Designing a minibinder against a DUF460 domain-containing protein from Thermoprotei

Target sequence: MIMRPLVIAVYEPRWFMRVLNILRKRSVPFSIFESVDNIPYSSVFYTDYSFFVNQVRDRGDLYIVYDPMHSCRELERSILAMKFKDYYNEVVVGIDPGKKPYMVIIGDGEILEHKYIDLSRVEEEIVGYLNCYPARQKLVRVGGGYNGWRIILRIREVIDSRIEVVDEEETTPKQNRVDDLVVLDKYLSKLSKPYRNKDAYAALKIALRKGIEVE

Starting binder sequence: MIDFDKIIEFLKELFKESGLGDDEKFLEFIELLEENKDDESIAKAIVIMILNFYRDLLEQREEEE

Computed backbone of the complex, before any changes:
């Protein structure tokens, strides 16, 4: 697949490090801005600094993303632009509940994020992540049971996205369990071994499984 | 393997000779480079941005003159 190169020109040091860590975690190829003439043709150019915008603006072939506010959304728009996209078709957040909830975010067949989330701040974390990913449709799937319903009741007051409750044994046609295993194997092969733990596996199952719509 | 300690020393002298050794952003970039010098790809990326920052500061000084 042909993709636009991504060139990073972040002036603020702490944001620069956060951007690099995000891109590496997601295996997004990138290069660092050195000079206008060295920027590959048709690149996505991501910067937080207006002086760098001024240096490159005469290159009409560039897709320039100016992000002085250091937003995850503008960084994500840059990654989408590498694929000639403005939006994901669908972003699904899967949450495996419990004392240490685990979240997986899938956008158009790709893992966008996976991590433990802080149950005490679950509303803030879910809202924040939903705002990062431009998408035509957004969906949150939460594993059932007491801990799952606690999370659902808290987040439904602060998000507009559809919410589904997922229960492996009670909501599945038998075909969905087989299809889940096939799809899970696809995504598991994309995770590095240090991040392939059973909590990530459970959250992936939840993200990929049709649940019962809440409301 | 690249000796990032020598590169850090060079960058500190470069900024000091230009009167920029106490610049807050430079010092923050150097701190990040010190913390990440064992990760070659990240350390290289930080060095590139420090050099871009140096060039930017010099160009701003020339325009004011």
């Amino acid at each position: 697949m042909i993709m636009r190169p991504l060139v990073i020109a972040v002036y603020e040091p702490r944001w620069f490090m956060r951007v690099l860590n995000i891109l590496r975690k997601r295996s997004v190829p990138f290069s660092i801005f050195e000079s206008v003439d060295n920027i590959p043709y048709s690149s996505v150019f991501y910067t937080d600094y207006s002086f760098f915008v001024n240096q490159v603006r005469d290159r009409g072939d560039l897709y320039i993303v100016y992000d002085p506010m250091h937003s995850c959304r503008e960084l994500e728009r840059s990654i989408l632009a590498m694929k000639f996209k403005d939006y994901y078709n669908e972003v699904v957040v899967g949450i495996d509940p419990g004392k240490k909830p685990y979240m997986v975010i899938i956008g158009d067949g790709e893992i966008l994020e996976h991590k433990y989330i802080d149950l005490s701040r679950v509303e803030e974390e879910i809202v924040g992540y939903l705002n990062c990913y431009p998408a035509r449709q957004k969906l949150v799937r939460v594993g059932g049971g007491y801990n799952g319903w606690r999370i659902i009741l808290r987040i439904r007051e602060v998000i507009d996205s559809r919410i589904e409750v997922v229960d492996e044994e009670e909501t599945t046609p038998k075909q969905n369990r087989v299809d889940d295993l096939v799809v899970l194997d696809k995504y598991l092969s994309k995770l590095s071994k240090p991040y392939r733990n059973k909590d990530a596996y459970a959250a992936l199952k939840i993200a990929l499984r049709k649940g019962i719509e809440v409301e | 393997m690249i000796d990032f300690d020598k590169i850090i020393e060079f960058l500190k002298e470069l900024f000091k000779e230009s009167g920029l050794g106490d610049d807050e952003k430079f010092l923050e970039f150097i701190e990040l480079l010190e913390e990440n010098k064992d990760d070659e790809s990240i350390a290289k990326a930080i060095v590139i941005m420090i050099l871009n920052f140096y060039r930017d500061l010099l160009e701003q000084r020339e325009e004011e003159e």

Every structure and binding outcome here is computed, not measured.

Trial 1. Against the starting design, I42V/I46K/E59W is predicted to give a poorer binder. The binder's I42 and I46, in helix 3, both lie against target M17, and I42 also reaches target L20 and R24. Binder E59 only grazes the target. The variant has no reliable pose, so its contacts are unknown, but shortening one hydrophobic side chain and charging another plausibly spoils the packing around target M17.

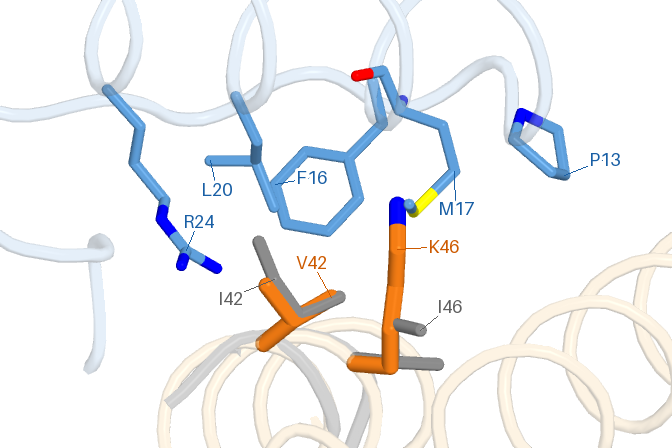
I42V and I46K near target M17, L20 and R24, with the variant laid onto the earlier pose, old side chains gray, new ones orange and target residues blue. In every panel, a dashed line is a polar contact in that particular model; only those that persist from model to model count as bonds in the text.

Trial 2. If E28R/M49Q is introduced, binding is expected to weaken. In the starting design, binder E28 forms a salt bridge with target R14, and binder M49 sits among target A9, F16, I32 and F52. No convincing complex emerges. Arginine would face a like charge and glutamine would bring a polar amide into a hydrophobic site, so either could be responsible.

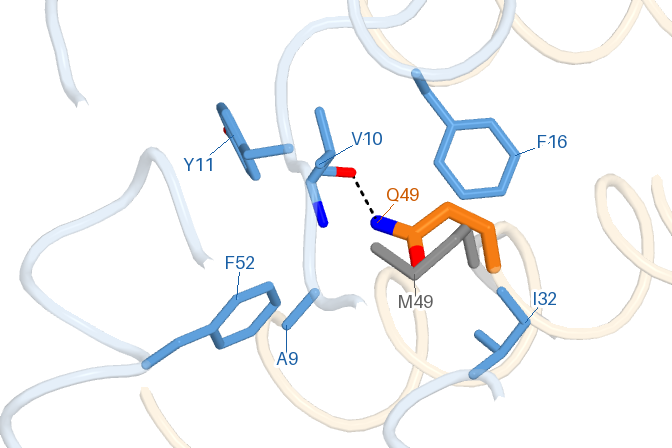
M49Q with target A9, F16, I32 and F52.

Trial 3. Consider E28F/I42W/E59Q: the predicted call is reduced binding. Phenylalanine at binder position 28 cannot keep the salt bridge to target R14, and tryptophan at 42 is much bulkier than the isoleucine that fits against target M17, L20 and R24. Lost charge pairing and crowding are both reasonable guesses, though the variant's placement is too uncertain to check them.

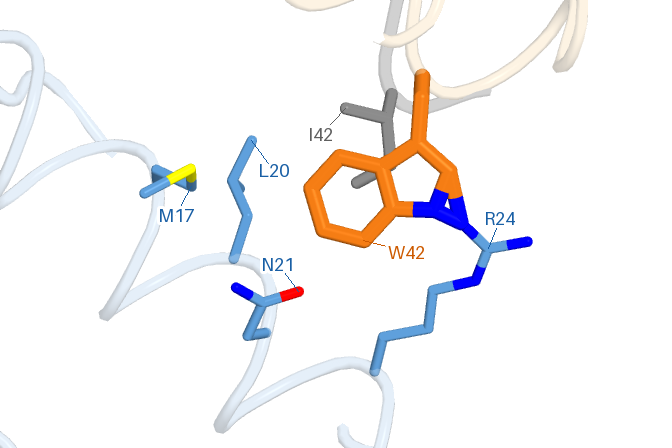
I42W with target M17, L20, N21 and R24.

Trial 4. Next to the starting design, the F29H/F53Q variant is modelled as binding worse. Binder F29, in helix 2, rests on target P13, and binder F53, in helix 3, on target Y11. Both changes replace a phenyl ring with something more polar, and no dependable pose results. Weaker ring packing may contribute, but the positions are not tested separately. The starting design remains the current lead.

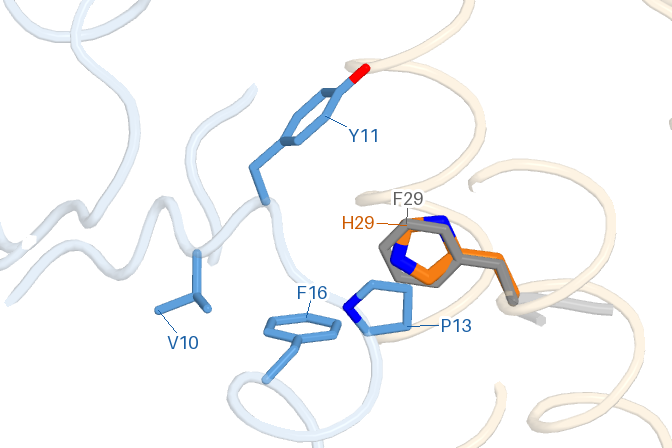
F29H with target V10, Y11, P13 and F16.

Trial 5. Against the current lead, K25R/S41E/F53N is predicted to give a far better binder. At binder position 25, lysine's salt bridge with target E12 gives way to an arginine that hydrogen-bonds to the backbone of target Y11 and lies against Y11 and P13. Binder E41 turns serine's hydrogen bond with target R24 into a salt bridge. Binder N53 keeps contact with target Y11 and adds a hydrogen bond to it.

Elsewhere, binder M49 gains contact with target Y11 and binder I48 with target E34, while binder D56 leaves target F51 and binder E28 comes near the like-charged target E12. Better polar pairing at target Y11 and R24 probably outweighs these costs, although no single change can take the credit. All three are carried forward in the current lead.

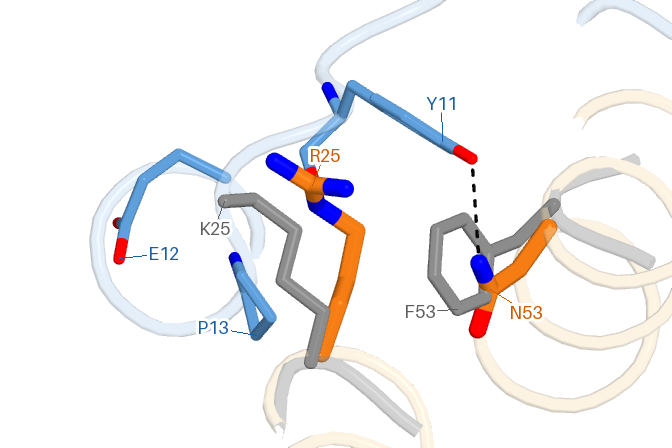
K25R and F53N with target Y11, E12 and P13.

Trial 6. With N52L/L58A introduced, binding is expected to weaken sharply. Binder N52 hydrogen-bonds to the backbone of target F33 and touches target F52. Leucine gives up that bond but lies against both rings, and binder D56 loses its packing against target Y49. Binder position 58 has no lasting target contact before or after. The contacts do not readily explain so large a drop; an indirect effect of the alanine on helix 3 is possible.

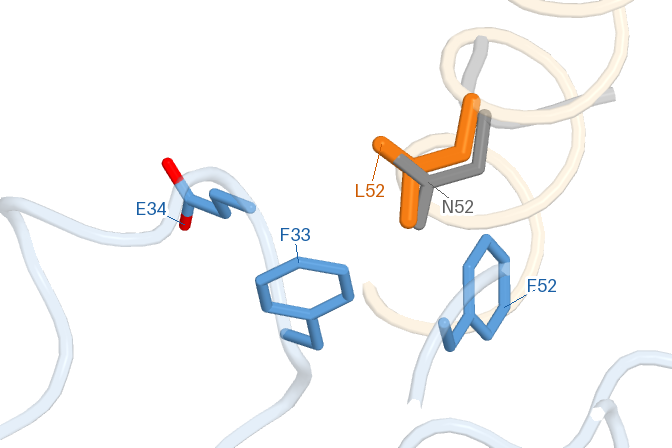
N52L with target F33, E34 and F52.

Trial 7. For E34K/M49Q/D56K, the predicted call is reduced binding. Binder position 34 stays off the interface. Binder Q49 hydrogen-bonds to the backbone of target V10 and touches A9, V10 and F16, but gives up methionine's contacts with target Y11, I32 and F52. Binder K56 still lies against target Y11 and Y49, yet loses aspartate's hydrogen bonds to both. Binder R25 also trades its backbone bond for a salt bridge with target E12. The new polar contacts apparently do not repay what is lost.

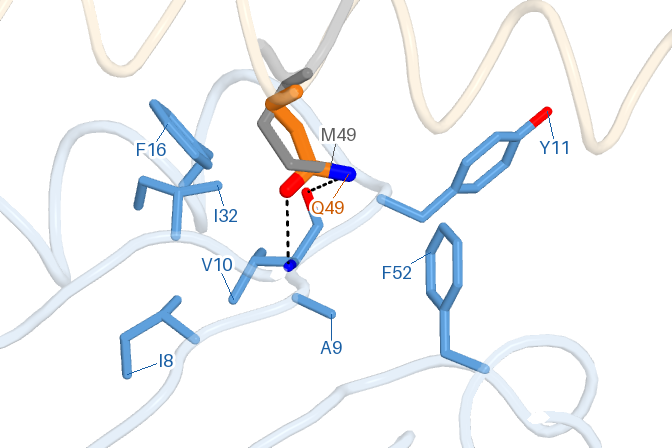
M49Q with target A9, V10, Y11, F16, I32 and F52.

Trial 8. Next to the current lead, the F29L/L32M variant is modelled as binding far worse. These helix 2 residues of the binder share target P13, with F29 also reaching target F16 and L32 reaching target M17. Both replacements are hydrophobic, yet the complex is no longer predicted with confidence. This suggests that shape matters here as well as hydrophobicity.

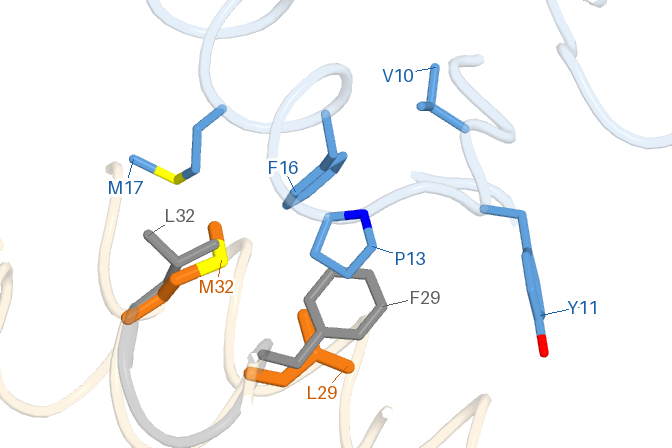
F29L and L32M with target P13, F16 and M17.

Trial 9. Against the current lead, I48M/R61K is predicted to give a much poorer binder. Binder I48 lies against target I32 and E34, whereas binder R61 has no stable partner on the target. The variant lacks a trustworthy pose. The interface change is the likelier cause, since flexible methionine may fill this site less snugly than branched isoleucine.

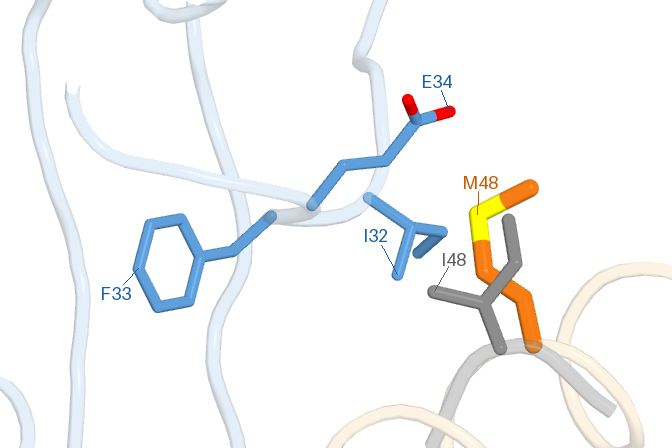
I48M with target I32, F33 and E34.

Trial 10. If R25M/M49L/N53Y is introduced, binding is expected to fall steeply. All three binder positions touch target Y11 in the current lead. Methionine cannot make the side-chain hydrogen bond of R25, leucine has less reach than M49, and tyrosine is far larger than N53. With no reliable pose, we can only infer that the fit around this target tyrosine is disrupted.

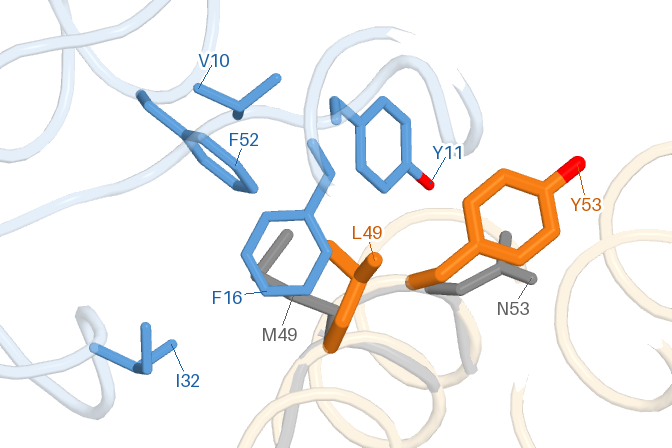
M49L and N53Y near target Y11, F16, I32 and F52, with the variant laid onto the earlier pose.

Trial 11. Take E28W/I42Y/D56L: the predicted call is greatly reduced binding. Binder W28 still touches target P13 and R14 and removes the like-charge pairing with target E12, but the salt bridge to R14 goes too. Binder Y42 keeps isoleucine's contacts and adds a hydrogen bond to target N21. Binder L56 lies against target Y11, Y49 and F52 without aspartate's hydrogen bonds to the tyrosines. Extra packing seems a poor substitute for these polar contacts.

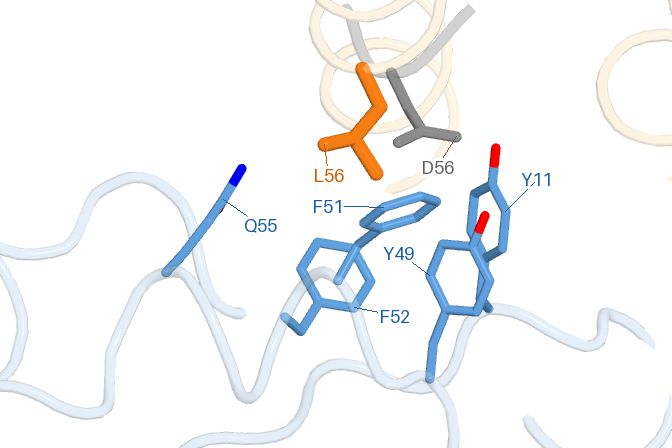
D56L with target Y11, Y49 and F52.

Trial 12. Next to the current lead, the R25E/E28D/I48T variant is modelled as binding far worse. Glutamate at binder position 25 cannot donate arginine's hydrogen bond and would add negative charge near target E12. Binder D28 has less reach toward target R14, and binder T48 offers target I32 less hydrophobic surface. These are chemical inferences, as the variant finds no convincing pose.

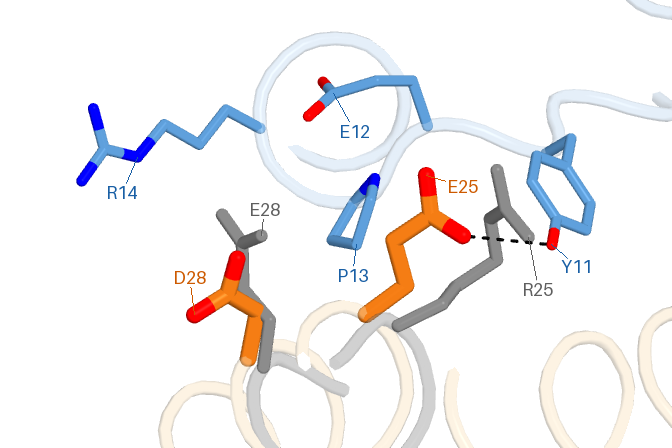
R25E and E28D with target Y11, E12, P13 and R14.

Trial 13. Against the current lead, R25M/E41D/I42L is predicted to give a much poorer binder. Binder M25 keeps the packing on target Y11 and P13 but loses the backbone hydrogen bond. The shorter D41 of the binder drops the salt bridge to target R24, and binder L42 touches target M17 and L20 but no longer R24. Binder M49 and D56 also lose packing against target Y11. Even conservative changes seem able to loosen the hold on target Y11 and R24 when combined.

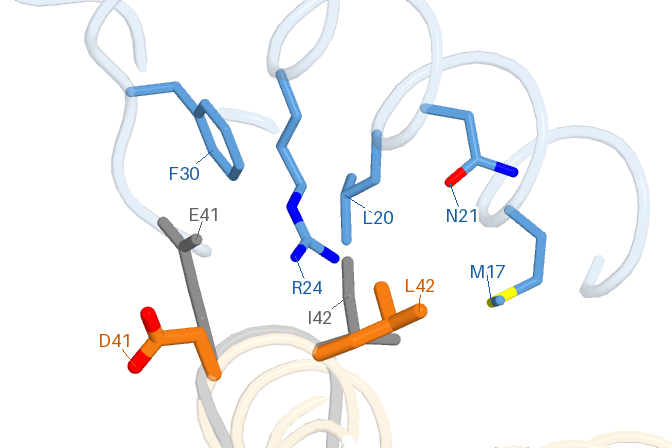
E41D and I42L with target M17, L20 and R24.

Trial 14. With R25M/A45I introduced, binding is expected to weaken sharply. Binder A45 sits against target F16 and I32, where a larger, branched side chain may not fit. No reliable complex is predicted. Because the variant also removes the hydrogen-bonding group of binder R25, crowding at 45 remains an inference.

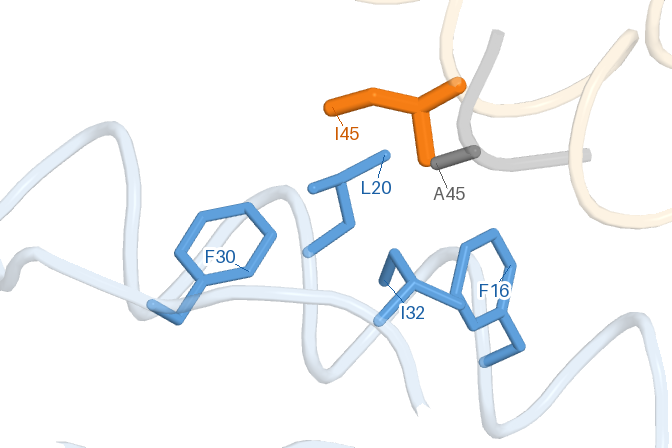
A45I with target F16, L20, F30 and I32.

Trial 15. For N36R/I48M, the predicted call is greatly reduced binding. Binder N36 only brushes target M17, while binder I48 is seated against target I32 and E34. As in trial 9, the pose becomes uncertain. Methionine at 48 now accompanies a large loss with two different partners, which strengthens the case for isoleucine without proving it.

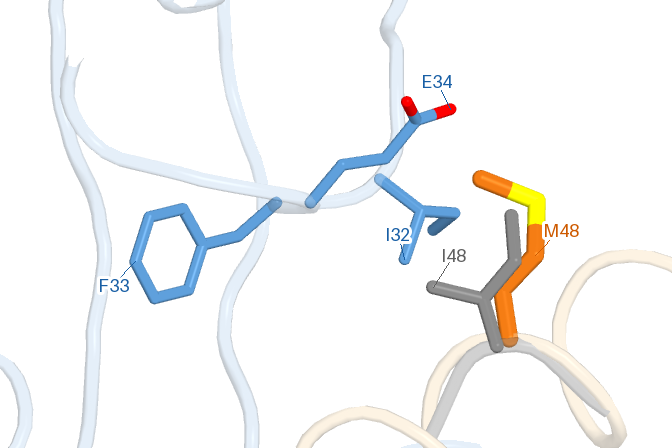
I48M beside target I32, F33 and E34.

Trial 16. Next to the current lead, the F10E/N52L variant is modelled as binding better. Binder position 10, in helix 1, has no lasting target contact as either residue. Binder L52 again exchanges the backbone hydrogen bond for packing against target F33 and F52, a reasonable setting for leucine, while binder M49 loses contact with target F52. Yet N52L also appears in trial 6, with the opposite outcome. The accompanying change evidently matters, and the contacts do not show why. Both changes join the current lead.

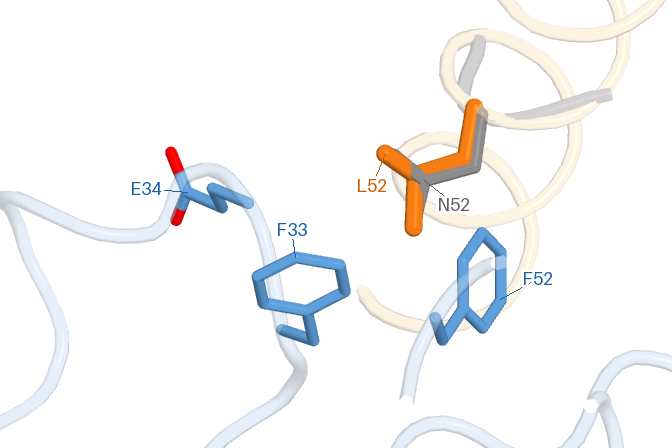
N52L beside target F33, E34 and F52.

Trial 17. Against the current lead, R25K/L32D/I42L is predicted to give a much poorer binder. Binder K25 regains the salt bridge with target E12 but loses the hydrogen bond to the backbone of target Y11. Binder D32 loses target P13 and sets a charge against hydrophobic target M17. Binder L42 again misses target R24, and binder M49 leaves target Y11. The charge at 32 is a plausible cause, though any of these losses could contribute.

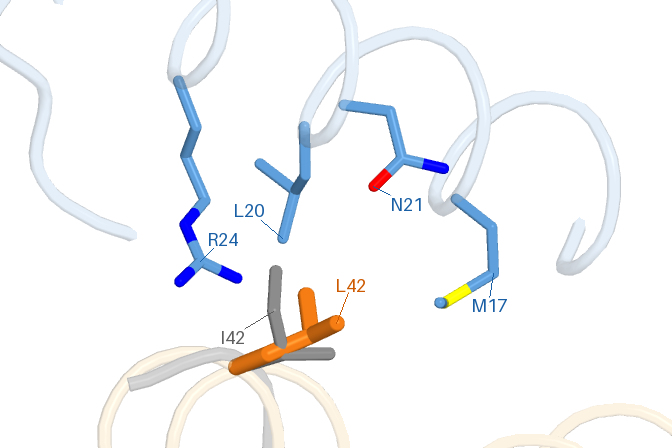
I42L with target M17, L20, N21 and R24.

The best design overall comes from trial 16 and carries F10E/K25R/S41E/N52L/F53N. It is predicted to bind far better than the starting design, with a confidently modelled interface.

Final binder sequence: MIDFDKIIEELKELFKESGLGDDERFLEFIELLEENKDDEEIAKAIVIMILLNYRDLLEQREEEE

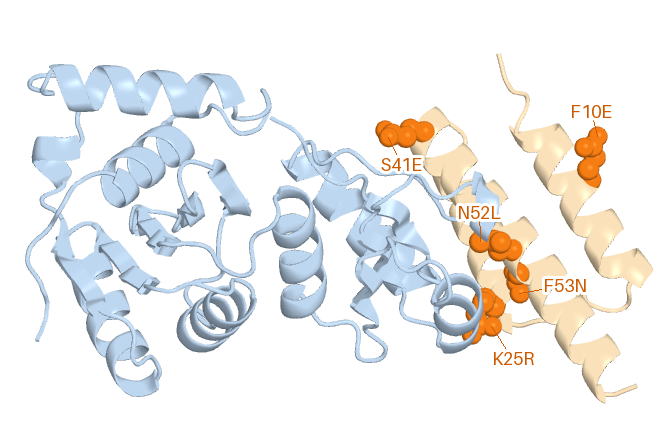
The whole final complex, with the target pale blue, the binder pale orange and side chains that differ from the start as orange spheres.

What does this target want from a binder? Every trial combines changes, so the preferences at single positions are inferred. The predictions favor a closely fitted hydrophobic center: binder F29 and L32 over target P13, binder I42 and I46 on target M17, and a small A45, a branched I48 and a long M49 on the surface formed by target F16 and I32. Leucine at binder position 52 can cover target F33 and F52, though its value depends on context.

Around that center, the predictions favor specific polar partners. Target Y11 takes hydrogen bonds from binder R25, N53 and D56, and target Y49 from binder D56 and Q60. Target R24 pairs with acidic binder residues, D39 and a glutamate long enough to reach from position 41. Binder R55 hydrogen-bonds to the backbone of target E34, and glutamate is best kept at binder position 28, near target P13 and R14.

The predictions argue against putting charged or polar groups in the hydrophobic center, adding bulk at binder positions 42 and 45, and giving up the hydrogen bonds around target Y11. They also caution against assuming that a similar side chain will fit, or that a position away from the interface can be changed freely.